The target was a type II toxin-antitoxin system HicA family toxin from Bacteroidota.

Target sequence: MAAFKPIKTKCFIAFLKYKKCVEKRSKGSHHQYKCPGCWRTITIRPKDKNIPPLHVMTNLKSMGVSMADFKAWADKNC

Starting nanobody, numbered sequentially along the chain: QVQLVESGGGLVQVGGSLRLSCVVSGSVSELIMMGWYRQAPGKRREMVADILTPSYPDYAGSVKGRFTISRDNAKKTSYLQMNNVKPEDTGVYYCRLIDEGTYWGQGTQVTVSS

Here is the predicted structure of the unmutated complex.
């Protein structure tokens, strides 16, 4: 699969908010987000500086969002 | 129309403190992320600090431990508390907002003198 630059956790959380995802009640170090049209919740560890690229890919797939759209947004906003 | 207005800039002595404020006016959706960038003469604008939620700030290595960013969502305001300032901190400080788009303030000058 394609190689990615490290993706900052804060950047991906900002993207979730941009896509109108809502944080569900969370316990411990894991925060869950419910995204419009997404068949499962998205789980994030806010304390991790970076999110693994493969995790970003699977999350975007669940959200119905292309990697290209995410990268375009991230280039402007991160 | 969204506007960002910085205030609190000025002259500060080495080792001193200064507090910058940025007030957001106009129609905003969520105030997704607020931040501060700075630019010294002849240099690129660089990130200083940003804050996603009140408990989720992030800092450039050069200011970590000396600067503190905070935000007040009710007032649509972000703050940058600058402590133990150094000559290298001199520059124009710009606030930044990520919401439906990216917005920048006009900048406020901070000058660190001995």
């Amino acid at each position: 699969m394609a190689a990615f630059k490290p993706i900052k956790t804060k950047c991906f959380i900002a993207f979730l908010k941009y896509k109108k995802c809502v944080e569900k009640r969370s316990k411990g170090s894991h925060h869950q987000y419910k995204c419009p049209g997404c068949w499962r919740t998205i789980t994030i560890r806010p304390k991790d500086k970076n999110i693994p690229p493969l995790h970003v890919m699977t999350n975007l797939k669940s959200m119905g969002v292309s990697m290209a759209d995410f990268k375009a947004w991230a280039d402007k906003n991160c | 129309q969204v506007q960002l207005v910085e205030s609190g800039g000025g002259l500060v002595q080495v080792g001193g403190s200064l507090r910058l404020s940025c007030v957001v006016s106009g129609s905003v959706s969520e105030l997704i992320m607020m931040g501060w960038y700075r630019q010294a003469p002849g240099k690129r604008r660089e990130m200083v600090a940003d804050i996603l939620t009140p408990s989720y700030p992030d800092y450039a290595g050069s200011v970590k431990g000396r600067f503190t960013i905070s935000r007040d969502n009710a007032k649509k305001t972000s703050y940058l508390q600058m402590n133990n300032v150094k000559p290298e901190d001199t520059g124009v400080y710009y606030c930044r907002l990520i919401d439906e788009g990216t917005y920048w303030g006009q900048g406020t000058q901070v000058t660190v003198s001995s």

All structures and binding outcomes here came from computation, not from measurement.

The first mutant, P57I in the nanobody's CDR2, was predicted to diminish binding. Pro57 had no steady target contact, yet the mutant could not be placed confidently. Proline restricts the backbone, so it may have braced its contact-making neighbors, Tyr56 and Asp58. The starting design remained the parent, the best design so far and the basis for further changes.

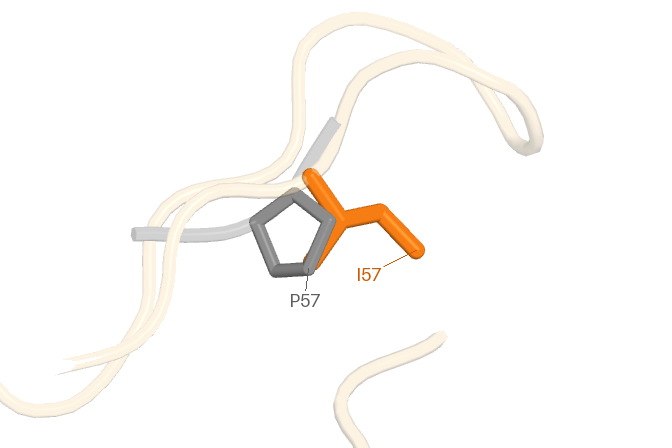
P57I, with the old side chain in gray and the new in orange; target residues, blue in these close-ups, are too distant to be drawn here. These views use one predicted model apiece and draw its polar contacts as dashes; a bond that most other predictions lack is treated as absent in the text.

D58E, also in CDR2, brought a large predicted loss. Asp58 had formed salt bridges with target Lys10 and Lys49, whereas the mutant had no reliable pose. Glutamate keeps the charge but is one methylene longer, so the carboxylate's position probably mattered.

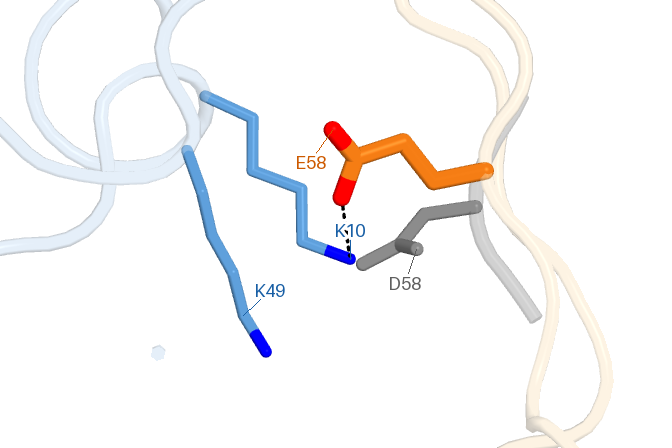
D58E with target Lys10 and Lys49.

In CDR3, I98K was predicted to destabilize the complex severely. Ile98 had packed against target Asn77; where the lysine lay was uncertain. A positive charge likely suited neither this packing role nor the lysine-rich target surface.

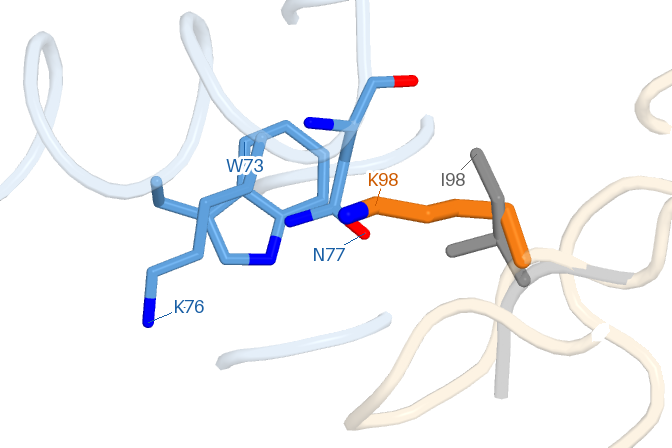
I98K laid onto the parent's pose, with target Trp73, Lys76 and Asn77.

The CDR1 change I32N was predicted to diminish binding sharply. Ile32 had rested on target Ala14, Lys17 and Tyr18, a helical patch offering a methyl group, an aliphatic stem and a ring. Polar asparagine probably covered it poorly, and no dependable pose emerged.

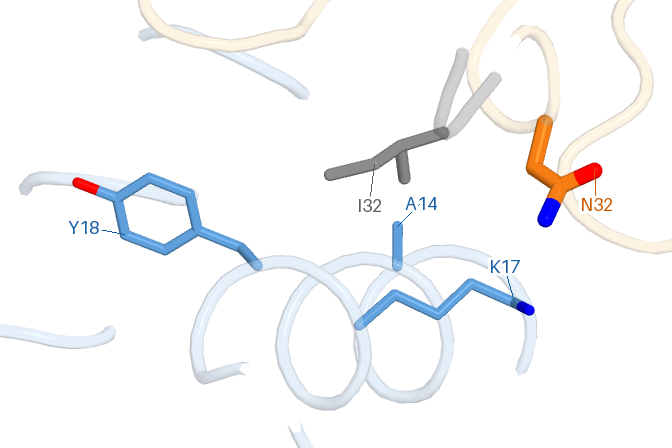
I32N laid onto the parent's pose, with target Ala14, Lys17 and Tyr18.

Combining S29R, I32T and M33F in CDR1 gave a large predicted loss and an uncertain pose. In the parent, Ser29 hydrogen-bonded to target Lys20, Ile32 covered the helical patch, and Met33 grazed target Ala14. Charge repulsion, lost packing or added bulk could each have contributed.

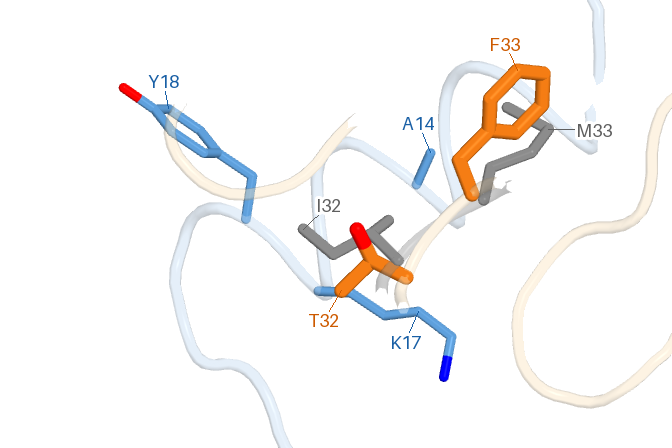
I32T and M33F laid onto the parent's pose, with target Ala14, Lys17 and Tyr18.

On its own, M33Y was predicted to destabilize the complex greatly, leaving its geometry unresolved. Methionine's marginal contact with target Ala14 did not explain so large an effect. A rigid ring may have fitted badly where a flexible chain had been tolerated.

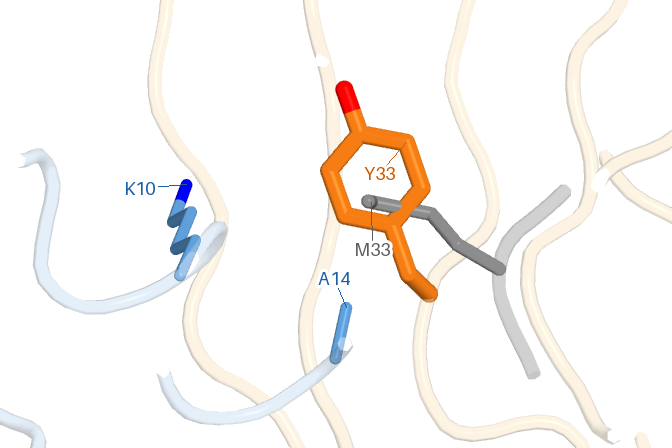
M33Y with target Lys10 and Ala14.

A large predicted loss followed L52I in CDR2. Leu52 had packed on target Ile13 and Ala14, but the mutant found no convincing placement. Isoleucine is the same size and branches nearer the backbone, suggesting that shape mattered beyond hydrophobicity.

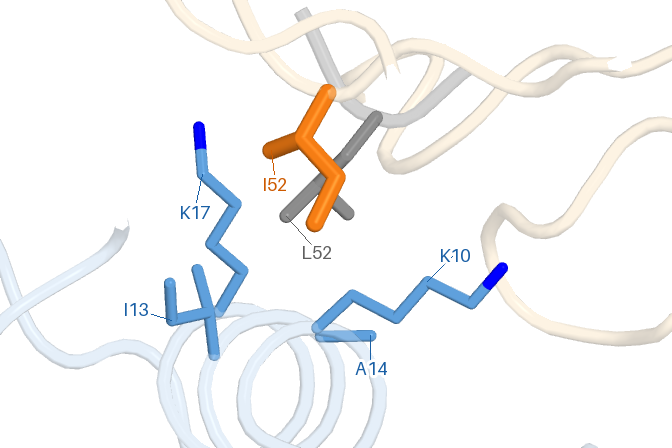
L52I with target Lys10, Ile13, Ala14 and Lys17.

Together, I32V, E100M and T102N were predicted to diminish binding greatly. They shortened the side chain on the helical patch, removed Glu100's salt bridge to target Lys20, and replaced the CDR3 threonine that hydrogen-bonded to target Asn77. The new contacts were uncertain, and no single change could be blamed.

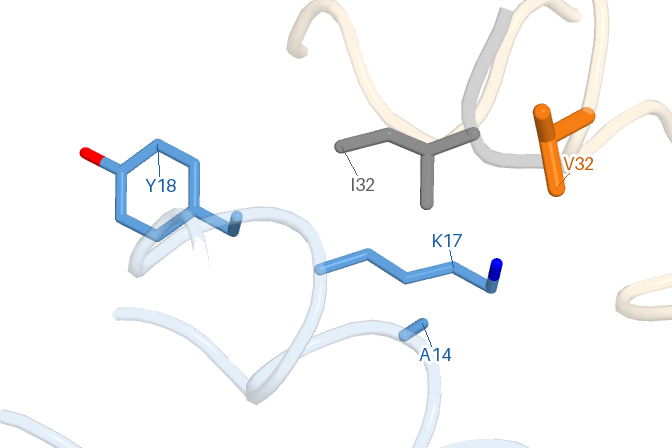
I32V laid onto the parent's pose, with target Ala14, Lys17 and Tyr18.

D50E in CDR2 was predicted to destabilize the complex strongly. Asp50 had packed against target Lys10 and formed a salt bridge with it; the mutant lacked a trustworthy pose. As at position 58, a longer acid presumably misplaced the charge.

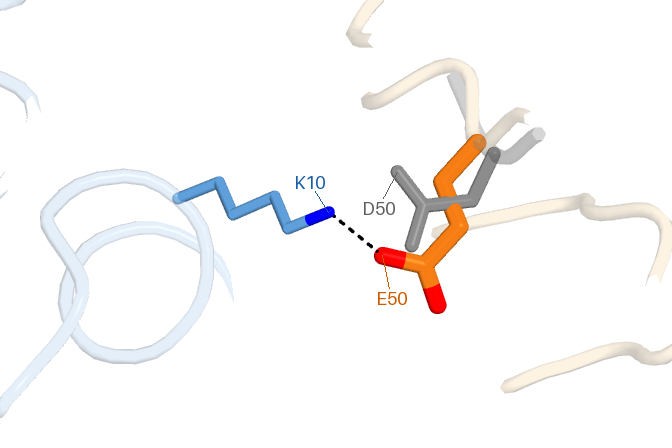
D50E with target Lys10.

The CDR3 change D99S was predicted to boost binding. Both aspartate and serine only brushed target Tyr18, so contacts did not account for the gain. Shedding a charge with no target partner may have helped. This mutant became the parent.

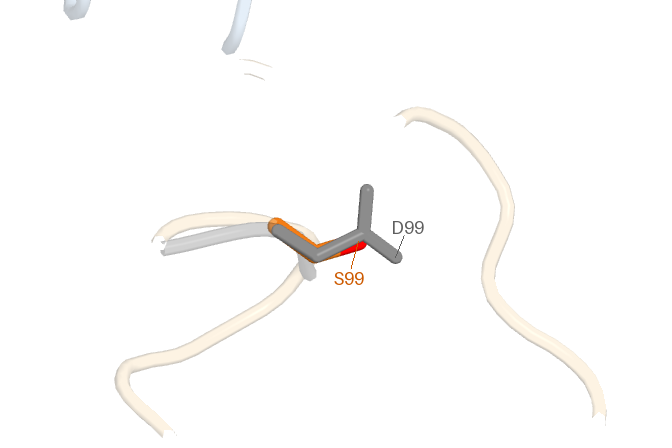
D99S, with no target residue near enough to be drawn.

Adding D50S, Y56H and R96W produced a large predicted loss, with no settled pose. In the parent, Asp50 paired with target Lys10, while Tyr56 packed on target Ile13 and Pro46 and hydrogen-bonded to the Pro46 backbone. Arg96, in CDR3, bonded to the backbone of target Asn77. Disturbing any of these could have been costly.

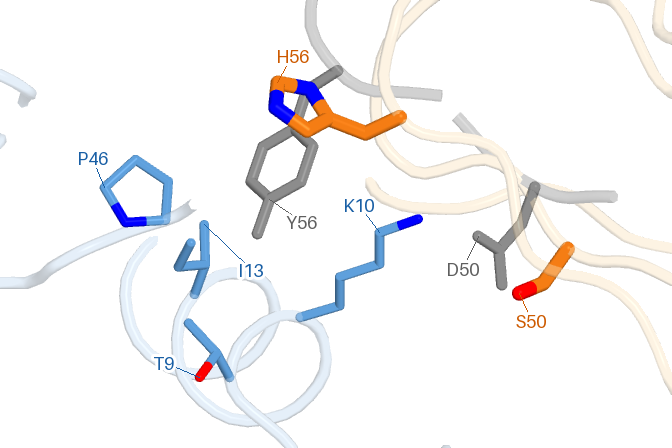
Y56H and D50S with target Thr9, Lys10, Ile13 and Pro46.

R96Y alone was predicted to diminish binding severely, and the mutant could not be positioned with confidence. Arginine's long, flexible side chain had reached the backbone of target Asn77. A stiff aromatic residue probably could not reproduce that hydrogen bond.

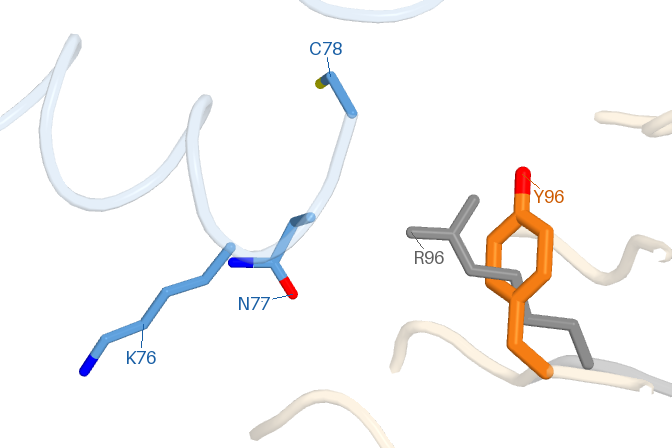
R96Y with target Lys76, Asn77 and Cys78.

The mutant carrying Y56R, I98F and S99T showed a large predicted loss. It altered Tyr56's contacts with target Ile13 and Pro46, Ile98's packing on target Asn77, and Ser99's faint touch on target Tyr18. Added positive charge or a bulky ring may have interfered, but the pose was unclear and the effects inseparable.

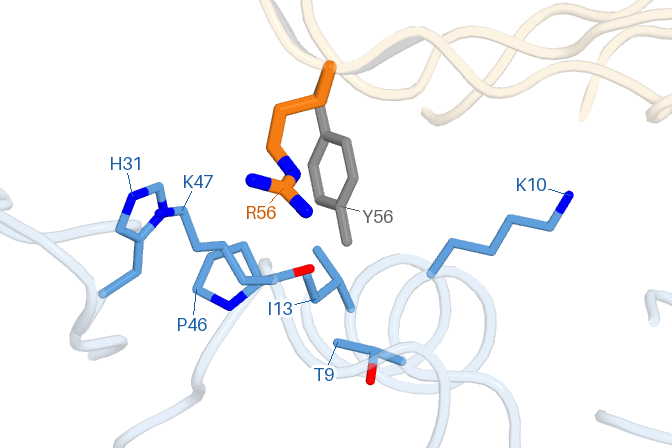
Y56R laid onto the parent's pose, with target Thr9, Lys10, Ile13, His31, Pro46 and Lys47.

I98L was predicted to stabilize the complex. Leucine kept isoleucine's packing on target Asn77 and also reached target Trp73. Branching farther from the backbone apparently brought its nonpolar tip against the indole ring. The change joined D99S in the new parent.

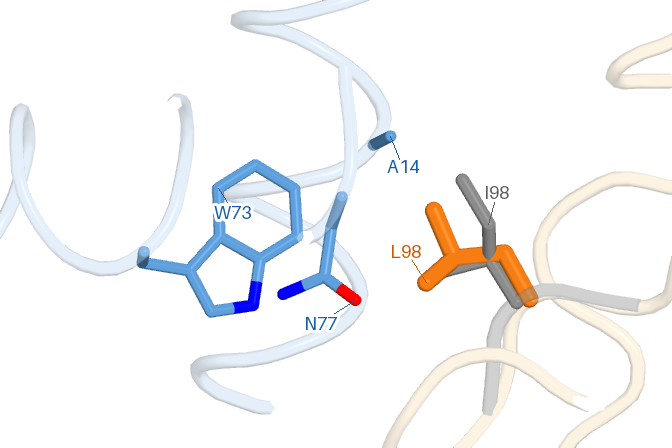
I98L with target Ala14, Trp73 and Asn77.

Tested in this background, L52I gave a large predicted loss. Leu52 now packed on target Lys10, Ile13, Ala14 and Lys17; isoleucine lost the Ala14 contact, and the pose shifted. Both tests thus suggested that leucine's shape fitted this helix better, and Leu52 stayed.

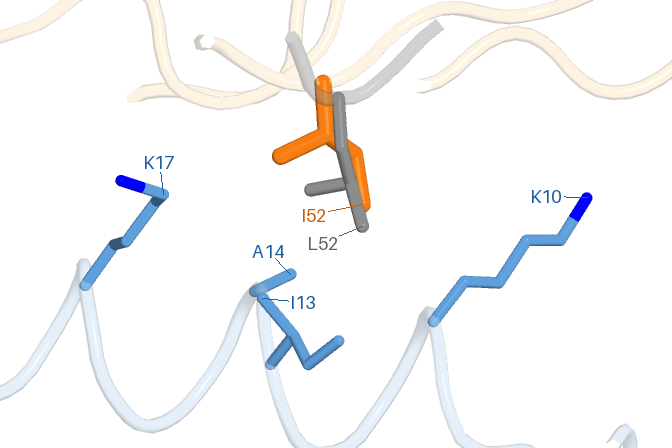
L52I with target Lys10, Ile13, Ala14 and Lys17.

The combination of E30D, Y56L and E100N was predicted to boost binding. In CDR1, Glu30 had only skimmed target Lys17, whereas Asp30 formed a salt bridge with target Lys20. Leu56 gave up tyrosine's Ile13 contact and backbone hydrogen bond, packing instead on target Pro46 and Lys47. Glu100 no longer paired with Lys20 in this parent and, like the asparagine replacing it, merely grazed target Tyr18. The new salt bridge or the rearranged packing may have helped, but neither was isolated. All three changes were kept.

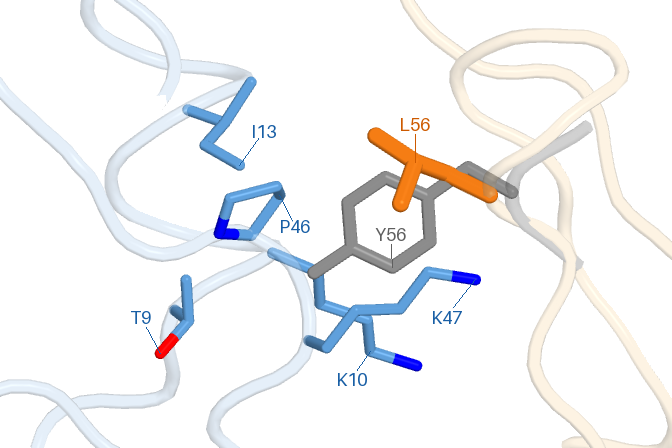
Y56L with target Thr9, Lys10, Ile13, Pro46 and Lys47.

This mutant was the best overall. Carrying E30D, Y56L, I98L, D99S and E100N, it had a confidently modelled interface and a large predicted gain over the starting nanobody.

Final sequence: QVQLVESGGGLVQVGGSLRLSCVVSGSVSDLIMMGWYRQAPGKRREMVADILTPSLPDYAGSVKGRFTISRDNAKKTSYLQMNNVKPEDTGVYYCRLLSNGTYWGQGTQVTVSS

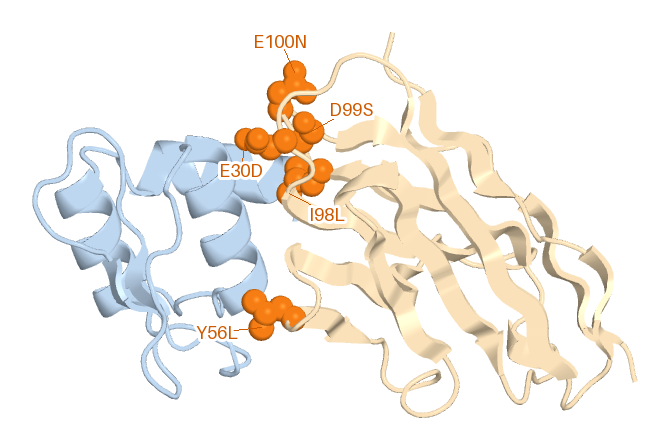
The final complex, with the target in pale blue, the nanobody in pale orange and side chains that differ from the start as orange spheres.

For this target, the predictions favored short acids facing its lysines: binder Asp50 and Asp58 at Lys10 and, less certainly, Asp30 at Lys20. They also favored closely fitted aliphatic side chains, with binder Ile32 on Ala14, Lys17 and Tyr18, Leu52 along the helix from Lys10 to Lys17, and Leu98 on Trp73 and Asn77. Binder Leu56 was accommodated against Pro46 and Lys47, beside a backbone hydrogen bond from binder Ser55 to Lys47. Binder Arg96 and Thr102 supplied hydrogen bonds to target Asn77, while peripheral positions 99 and 100 accepted small, neutral polar residues.

The predictions argued against lengthening the acids at binder positions 50 and 58, placing rings at 33 or 96, introducing polarity at 32 or positive charge at 98, and replacing Pro57 with isoleucine. Even isomers were not interchangeable: leucine was preferred to isoleucine at both 52 and 98.